# Editing an antibody Fv against a Lachnospiraceae flavodoxin

The target is a flavodoxin from Lachnospiraceae, possibly one domain of a larger protein. Its binding site spans several loops and neighbouring helices, mixing charged side chains with aromatic ones and methionines.

Target sequence: MKEKSMMRYKVVFASRTGNTELLAKKIYHAIDDPSKDIERISSSTSAFDADVYLVGFWVDRGTCSPEVMDFLDSIHNKDVILFGTCGTGQDEIYYNRLTRMISGLVPGDNRYLGTYLCQGKMPMTVRKRYEEWLKDEKMAARAEYMIRNFDEALLHPNEQDLDCAVGFVHRMLEKCSLSGGRELNTKE

Starting Fv: VH: EVQLVESGGALVQPGRSLRLSCAASGFTFSNYFMHWVRQAPGKGLEWVSGIIDNNTYIGYADSVKGRFTISRDNAKNSLYLQVNSLRAEDTALYYCVKESLGFSDDGGLPFYFDYWGQGTLVTVSS VL: DIVMTQFPLSLPVTPGEPASISCRSSQSLLDPYGNSFLDWYLQKPGQSPQLLIYLASNRASGVPDRFSGSGSGTDFTLKISRVEAEDVGVYYCMQSAYDATFGQGTRLEIK

Backbone model:
């Protein structure tokens, strides 16, 4: 009776503007195993009812949200895959820093497999703030850049971002099927 | 790895001009704001000027305004500082500095200088 | 123009003991989201400055956890829980709310 509550895969996410939810749903559908579940993080979200956790986050000021931190801390002896969105466009240095910081929240008794990040749209309150900064001579140049990044972010996550997320997940799931043997070089 | 390599510093007489250069590698240069920070011998750090991802400047310190011009060439991964009408007080080690890439979904503009070059020395002496 | 004032300017320490450096800004560095635009840099002898702490309290990559930053608004503190020989150098605070300005520097020395 109780053995049927265990899933092979579980997608768990937090999302504020819908970007991470879009990724999470695409990833969930890309898993070719019916033993899968998807859930938005809540205080009741279980970390012991699947073998592999695919955890989705959104980036706020260089880190993930508190509910994602708490959930990651609760995962033990599992395979863990991370995916997320941020308002800043693709950048190797920044994305590597984010990956190192957020993967470091995964307890050491888990097998961390990898992290995927892409750009996502930001709320209009952000753009309105940048528009006010255009009026300040000392902030105007920075605001001009921030508005261009905001406007580019409106195009994301796009179909290429979603396709790349699917490809990433398929590569990570191949690692899960390589049972037991290989340490992943994820500290890069 | 991020590398910032400055050049163009020299010993010059007051009133002369120099062009300082910074060659950047190990990151997508065109995505980042860049800065010049200087340090007079035995003194503290002084921000000189900054530039966004194109040739729009952020600003200049009052001590150099009107005499110095910051620029960049993204095709060459290079940052420049044209230093004109040099004075004795411009004697300093000039650092090329990369600003962190910012943030994000609730719209802060925090910045900090995450990578610094080794500096190029400008000495202004008669 | 935001003036950054550090104290002390000279800080002799015995290895293994704690150290504390203060920085005060002439204006609040606080944004509406609770971030303070205050960073700490270390310039070791003969080296370029390196980032230690950003946004008042966040350690930069590779910075040992014996370094910590605290404070908000106008008053900030950098602490080293146990000073080691490689911690020698000049510590600068910098504000990034406007065009960057640095404190005068605090020279940490082993006595």
């Amino acid at each position: 009776m109780k053995e049927k509550s265990m899933m092979r895969y579980k997608v768990v996410f937090a999302s504020r503007t819908g970007n991470t939810e879009l990724l999470a749903k695409k990833i969930y559908h890309a898993i070719d195993d019916p033993s899968k579940d998807i859930e938005r993080i809540s205080s009741s979200t279980s970390a012991f009812d699947a073998d592999v956790y695919l955890v989705g986050f959104w980036v706020d000021r260089g880190t993930c949200s508190p509910e994602v931190m708490d959930f990651l801390d609760s995962i033990h002896n599992k395979d863990v895959i991370l995916f997320g969105t941020c308002g800043t466009g693709q950048d190797e240095i920044y994305y590597n820093r984010l990956t190192r910081m957020i993967s470091g929240l995964v307890p050491g008794d888990n097998r961390y497999l990898g992290t995927y990040l892409c750009q996502g749209k930001m709320p209009m309150t952000v753009r309105k703030r940048y528009e006010e900064w255009l009026k300040d001579e000392k902030m105007a140049a920075r605001a001009e850049y921030m508005i261009r990044n905001f406007d580019e972010a409106l195009l994301h996550p796009n179909e290429q971002d979603l396709d790349c997320a699917v490809g990433f997940v398929h590569r990570m799931l191949e690692k899960c099927s390589l049972s037991g043997g290989r340490e992943l070089n994820t500290k890069e | 790895e991020v590398q910032l390599v400055e050049s163009g510093g020299a010993l010059v007489q007051p009133g002369r001009s120099l062009r300082l250069s910074c060659a950047a590698s190990g990151f997508t240069f065109s995505n980042y704001f860049m800065h010049w920070v200087r340090q007079a011998p035995g003194k503290g750090l002084e921000w000189v000027s900054g530039i966004i991802d194109n040739n729009t400047y952020i600003g200049y310190a009052d001590s150099v305004k009107g005499r110095f011009t910051i620029s960049r060439d993204n095709a060459k991964n290079s940052l420049y500082l044209q230093v004109n009408s040099l004075r004795a007080e411009d004697t300093a080690l000039y650092y090329c500095v990369k600003e962190s890439l910012g943030f994000s979904d609730d719209g802060g503009l925090p910045f900090y200088f995450d990578y610094w070059g080794q500096g190029t020395l400008v000495t202004v002496s008669s | 123009d935001i003036v950054m004032t550090q104290f002390p300017l000279s800080l002799p320490v015995t290895p293994g003991e704690p150290a504390s450096i203060s920085c005060r800004s002439s204006q609040s560095l606080l944004d509406p989201y609770g971030n303070s635009f205050l960073d700490w840099y270390l310039q070791k002898p003969g080296q370029s400055p390196q980032l230690l702490i950003y946004l008042a309290s966040n350690r930069a990559s590779g910075v040992p956890d014996r370094f910590s930053g605290s404070g908000s608004g106008t008053d900030f503190t950098l602490k080293i829980s146990r000073v080691e020989a490689e911690d020698v150098g000049v510590y600068y605070c910098m504000q990034s709310a406007y065009d960057a300005t640095f404190g005068q520097g605090t020279r940490l020395e082993i006595k």

Every structure and outcome described here is a computational prediction, not a measurement. Antibody residues are marked HC (heavy chain) or LC (light chain) and numbered sequentially along each chain; unmarked residues belong to the target. Each variant adds one edit to the best design so far and is compared with it.

## HC p.Asp53Trp

This CDR-H2 variant ranks far worse. HC Asp53 lies against Tyr145 and forms a salt bridge with Arg148, whereas the tryptophan version has no reliably predicted binding arrangement. Lost charge pairing and added bulk are both plausible causes.

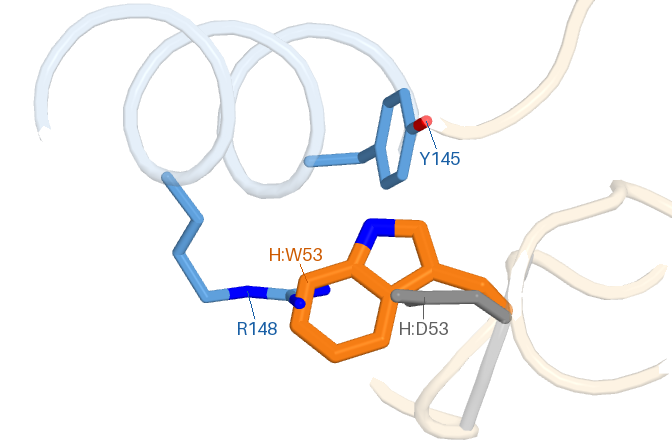
HC p.Asp53Trp overlaid on the earlier design's pose near Tyr145 and Arg148, with the old side chain gray, the new one orange and target residues blue. Throughout, dashed lines are the polar contacts of just the one model drawn; the text counts only contacts that most of the models share.

## HC p.Thr28Glu

Glutamate here in CDR-H1 also ranks far worse. HC Thr28 makes no consistent target contact, and the variant cannot be placed with confidence, so contacts leave the drop unexplained.

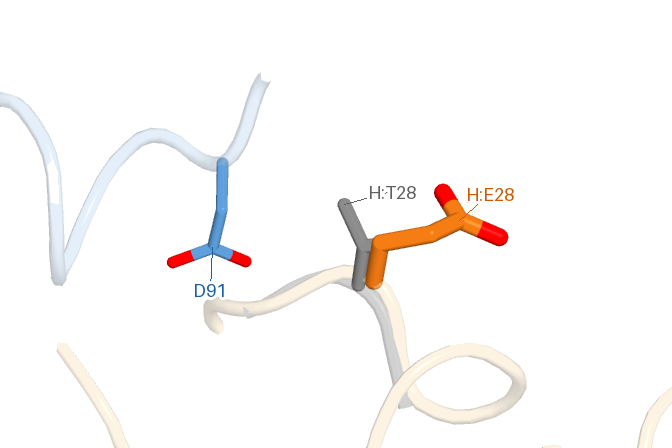
HC p.Thr28Glu overlaid on the earlier design's pose, with Asp91.

## HC p.Ile52Ala

Shortening this CDR-H2 side chain gives a far worse ranking. HC Ile52 rests on Ala141; with alanine, the modelled complex becomes uncertain. A lone methyl group probably cannot fill the space against so small a partner.

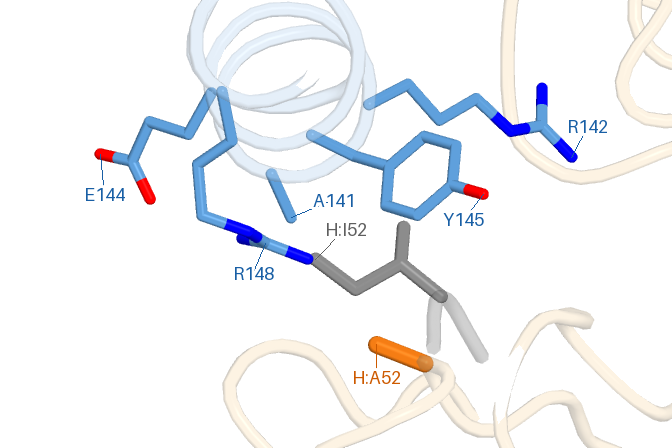
HC p.Ile52Ala with Ala141, Arg142, Glu144, Tyr145 and Arg148.

## HC p.Gly108Thr

The variant ranks better, and the edit is carried forward. In CDR-H3, HC Gly108 has no stable contact, while threonine leans against Arg61, which LC Tyr33 stops touching. Arginine's long side chain offers packing surface as well as charge, and threonine may exploit that while restraining a flexible loop.

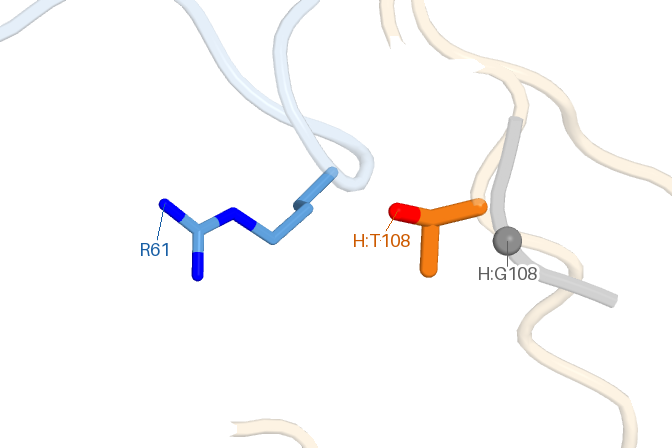
HC p.Gly108Thr beside Arg61.

## HC p.Asp114Thr

With threonine at this CDR-H3 position, the design ranks far worse. HC Asp114 forms a salt bridge with Arg97, which a neutral side chain cannot reproduce. No dependable pose emerges, suggesting that the pair helps anchor the antibody.

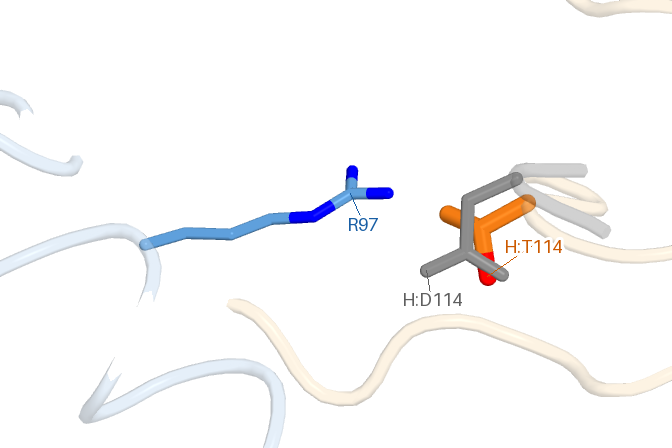
HC p.Asp114Thr beside Arg97.

## HC p.Phe111Leu

Leucine ranks better and is kept. Both side chains sit against Arg142, but the surrounding CDR-H3 contacts shift. HC Asp105 gains packing and a salt bridge with Arg16, plus a backbone hydrogen bond to Asp60. Meanwhile HC Ser104 leaves Asp60, and HC Tyr112 loses its hydrogen bond to Arg97. The smaller residue may let the loop settle more favourably.

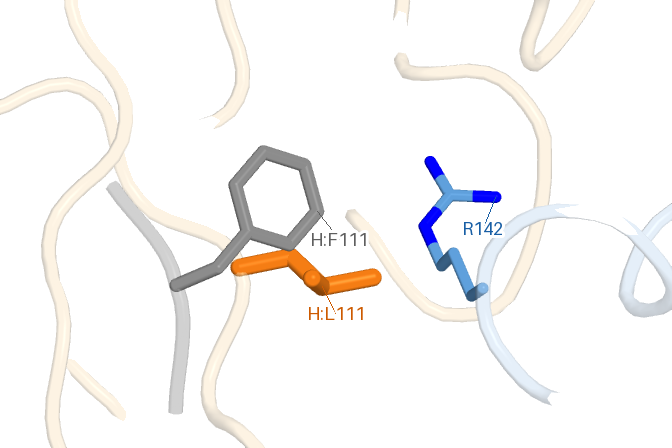
HC p.Phe111Leu beside Arg142.

## LC p.Pro32Lys

This CDR-L1 edit ranks far worse. Neither residue holds a contact with the target. Elsewhere, LC Tyr33 loses its hydrogen bond to Arg129 and HC Asp105 leaves Asp60, although HC Leu101 and HC Phe103 gain contacts. Proline's rigidity may help position the neighbouring tyrosine.

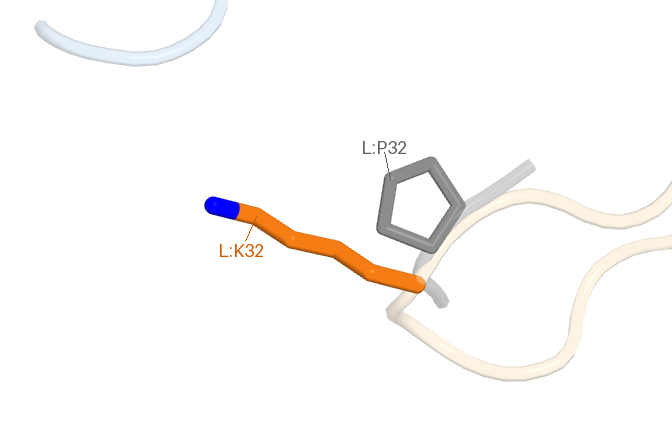
HC-partnered light chain at LC p.Pro32Lys, with no target residue close enough to draw.

## LC p.Leu55Glu

The CDR-L2 glutamate variant ranks worse. LC Leu55 only grazes Arg61, and glutamate makes no lasting contact at all. HC Asp105 parts from Asp60, while HC Tyr112 regains its bond to Arg97. Placing an acid near an arginine does not guarantee a salt bridge.

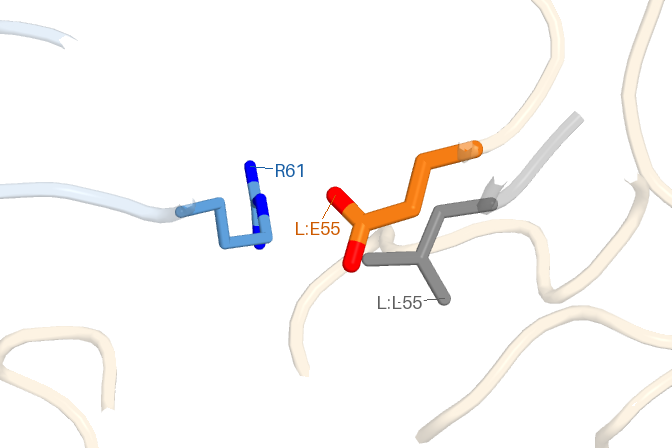
LC p.Leu55Glu near Arg61.

## HC p.Tyr57Trp

Enlarging this CDR-H2 ring ranks far worse. HC Tyr57 just brushes Ala141, and with tryptophan the prediction finds no trustworthy placement. The larger ring may be hard to accommodate.

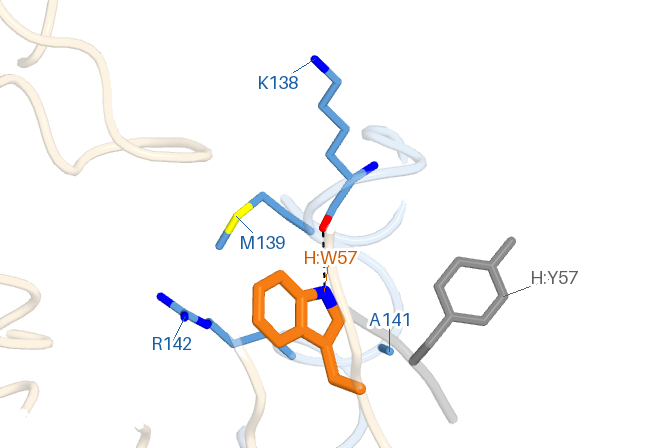
HC p.Tyr57Trp with Lys138, Met139, Ala141 and Arg142.

## LC p.Tyr54Asp

Aspartate at this framework position ranks far worse. The tyrosine's light touch on Arg61 disappears, as do the HC Asp114 salt bridge with Arg97 and HC Asp105 packing against Arg16. HC Ser104 and HC Tyr112 recover earlier contacts. These scattered changes suggest that the ring supports CDR-H3.

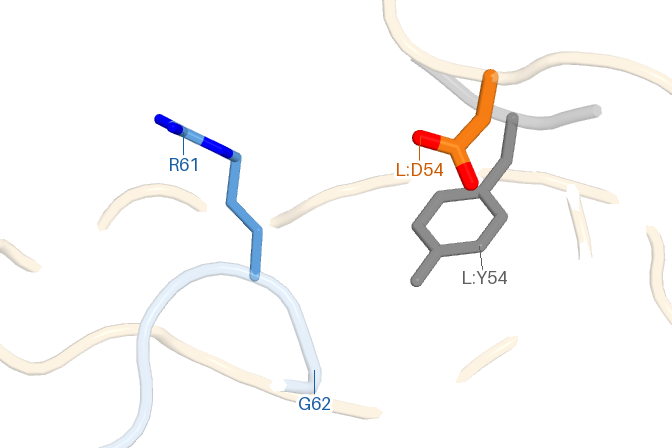
LC p.Tyr54Asp near Arg61 and Gly62.

## HC p.Pro110Glu

This CDR-H3 variant ranks better and becomes the best design so far. Proline makes no regular contact, but glutamate nestles against Arg61 and Tyr94, hydrogen bonding to Tyr94 and the Gly62 backbone. Its carboxylate seems well placed to accept these bonds.

Nearby, HC Ser100 gains a hydrogen bond to Arg97, and HC Phe103 a backbone-to-backbone bond with Gly87. HC Leu101 trades Thr88 and Asp91 for Tyr145, and HC Asn31 loses its bond to Asp91. This rearrangement may also contribute.

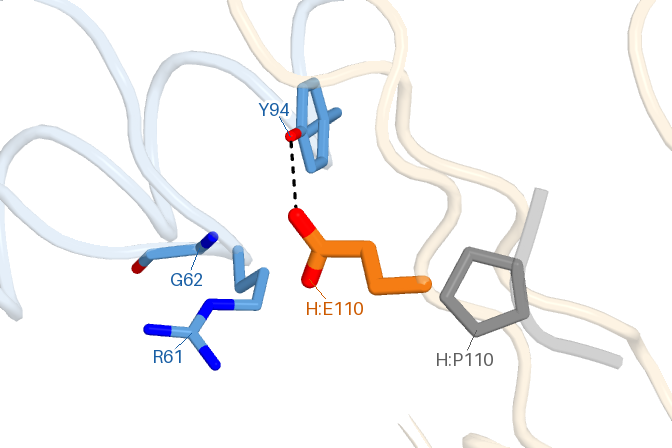
HC p.Pro110Glu with Arg61, Gly62 and Tyr94.

## HC p.Phe103Glu

Replacing this CDR-H3 ring with an acid ranks far worse. HC Phe103 fits among Gly87, Thr88, Met122, Tyr145, Met146 and Asn149. Glutamate preserves the backbone bonds and adds hydrogen bonds to Tyr130 and Asn149, but retains packing only with Met122. The new bonds probably cannot repay the lost packing and the cost of burying a charge.

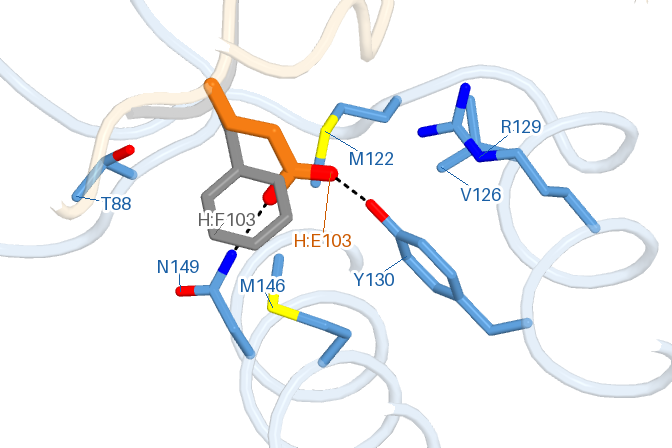
HC p.Phe103Glu with Thr88, Met122, Val126, Arg129, Tyr130, Met146 and Asn149.

## HC p.Glu110Trp

Tryptophan ranks far worse than glutamate. It covers Val59, Arg61, Gly62 and Tyr94 but lacks glutamate's hydrogen bonds. The bonds from HC Ser104 to Gly87 and HC Asp105 to Thr17 also vanish. Extra surface appears a poor substitute for matched polar groups.

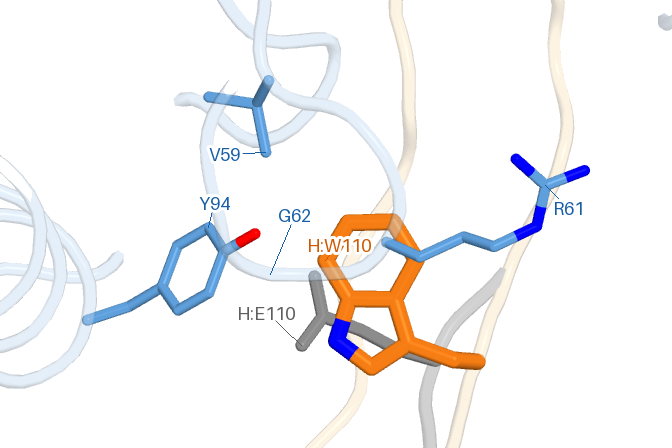
HC p.Glu110Trp with Val59, Arg61, Gly62 and Tyr94.

## HC p.Leu109Arg

The design ranks worse with arginine at this CDR-H3 position. HC Leu109 lies against Trp133 and Met146. Arginine keeps Met146, loses Trp133 and brings its positive charge close to Arg142, making repulsion a likely cause. HC Phe103 also slips away from Thr88 and Met122.

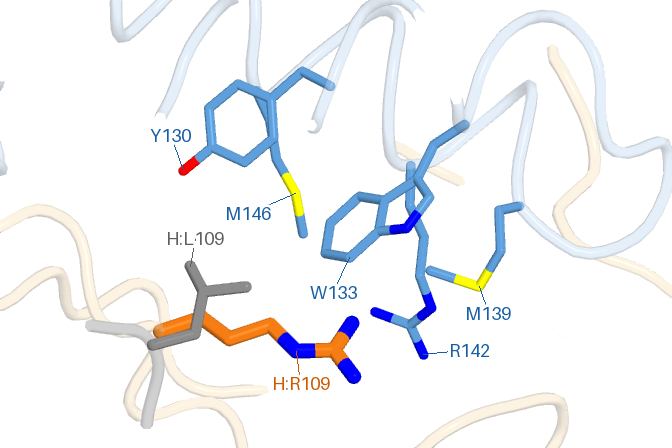
HC p.Leu109Arg with Tyr130, Trp133, Met139, Arg142 and Met146.

## HC p.Glu110Ser

Serine ranks far worse. It only skims Arg61, Gly62 and Tyr94, without glutamate's hydrogen bonds, and the HC Ser104–Gly87 and HC Asp105–Thr17 bonds are again lost. Taken with proline and tryptophan, this suggests that the position needs both reach and a suitable hydrogen-bond acceptor.

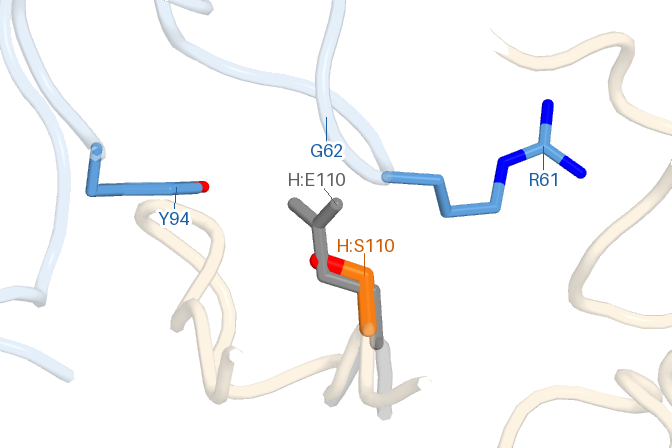
HC p.Glu110Ser with Arg61, Gly62 and Tyr94.

## HC p.Leu109Glu

This variant ranks about the same, so leucine stays. Glutamate gives up Met146 but keeps Trp133, forms a salt bridge with Arg129, and both touches and hydrogen bonds to Tyr130. Elsewhere, HC Ser100 loses its bond to Arg97 and LC Tyr33 gains one to Thr125. Gains and losses seem to balance, and the neighbouring arginines may explain why an acid is tolerated better than a base.

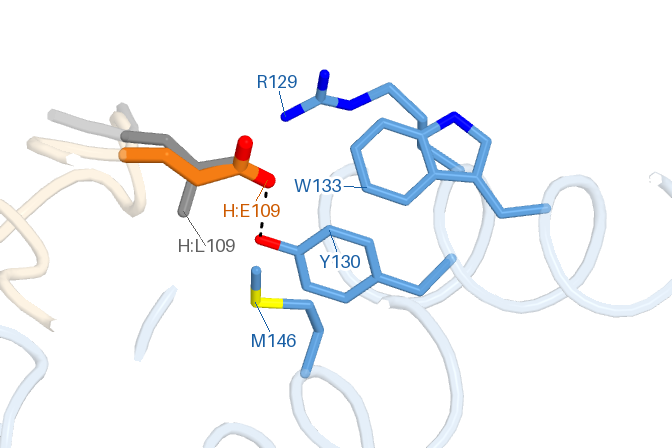
HC p.Leu109Glu with Arg129, Tyr130, Trp133 and Met146.

## HC p.Tyr57Leu

The ranking is essentially unchanged, and tyrosine is retained. Leucine, like tyrosine, makes only glancing contact with Ala141. Given the tryptophan result, the position seems limited by size rather than dependent on an aromatic ring.

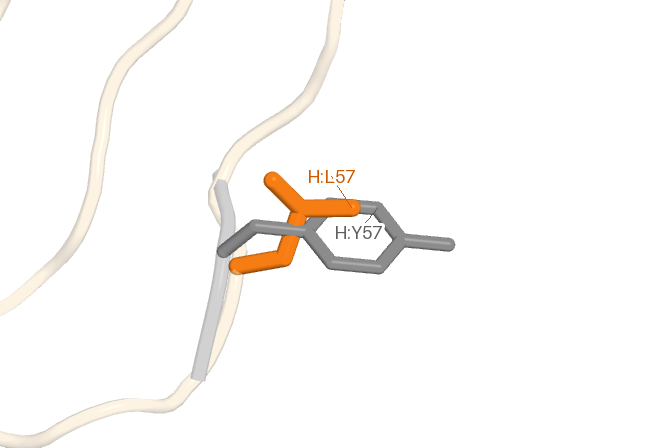
HC p.Tyr57Leu, with no target residue close enough to draw.

## The resulting design

The best design overall combines HC p.Gly108Thr, HC p.Phe111Leu and HC p.Pro110Glu, all in CDR-H3. It ranks far better than the starting Fv, and its interface is predicted with confidence.

Final Fv: VH: EVQLVESGGALVQPGRSLRLSCAASGFTFSNYFMHWVRQAPGKGLEWVSGIIDNNTYIGYADSVKGRFTISRDNAKNSLYLQVNSLRAEDTALYYCVKESLGFSDDGTLELYFDYWGQGTLVTVSS VL: DIVMTQFPLSLPVTPGEPASISCRSSQSLLDPYGNSFLDWYLQKPGQSPQLLIYLASNRASGVPDRFSGSGSGTDFTLKISRVEAEDVGVYYCMQSAYDATFGQGTRLEIK

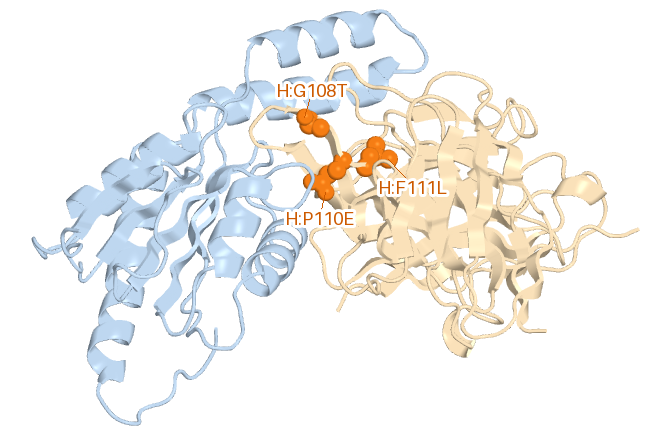
The whole final complex, with the target pale blue, the antibody pale orange and side chains that differ from the start as orange spheres.

## What this target wants from a binder

The predictions favour a CDR-H3 that combines hydrophobic packing with well-placed acids. HC Phe103 supplies a ring among Met122, Tyr145 and Met146, while HC Glu110 reaches Gly62 and Tyr94. Threonine suits HC 108 against Arg61, leucine outranks phenylalanine at HC 111, and HC 109 accepts leucine or glutamate. In the final model, HC Asp105 also bonds to Thr17, Asn19 and Thr85, and HC Asp106 pairs with Arg16, though neither is tested by an edit.

Around this loop, the predictions favour keeping HC Asp53 opposite Arg148, HC Asp114 opposite Arg97 and HC Ile52 against Ala141. They also favour retaining HC Thr28, LC Pro32, LC Tyr54 and LC Leu55, despite little or no direct contact when each is edited.

They disfavour tryptophan at HC 53, 57 or 110, short side chains at HC 52 or 110, positive charge at HC 109, and an acid in the HC 103 pocket. Although the site is rich in arginine, added negative charge is predicted to help only where it finds well-placed partners without sacrificing important packing.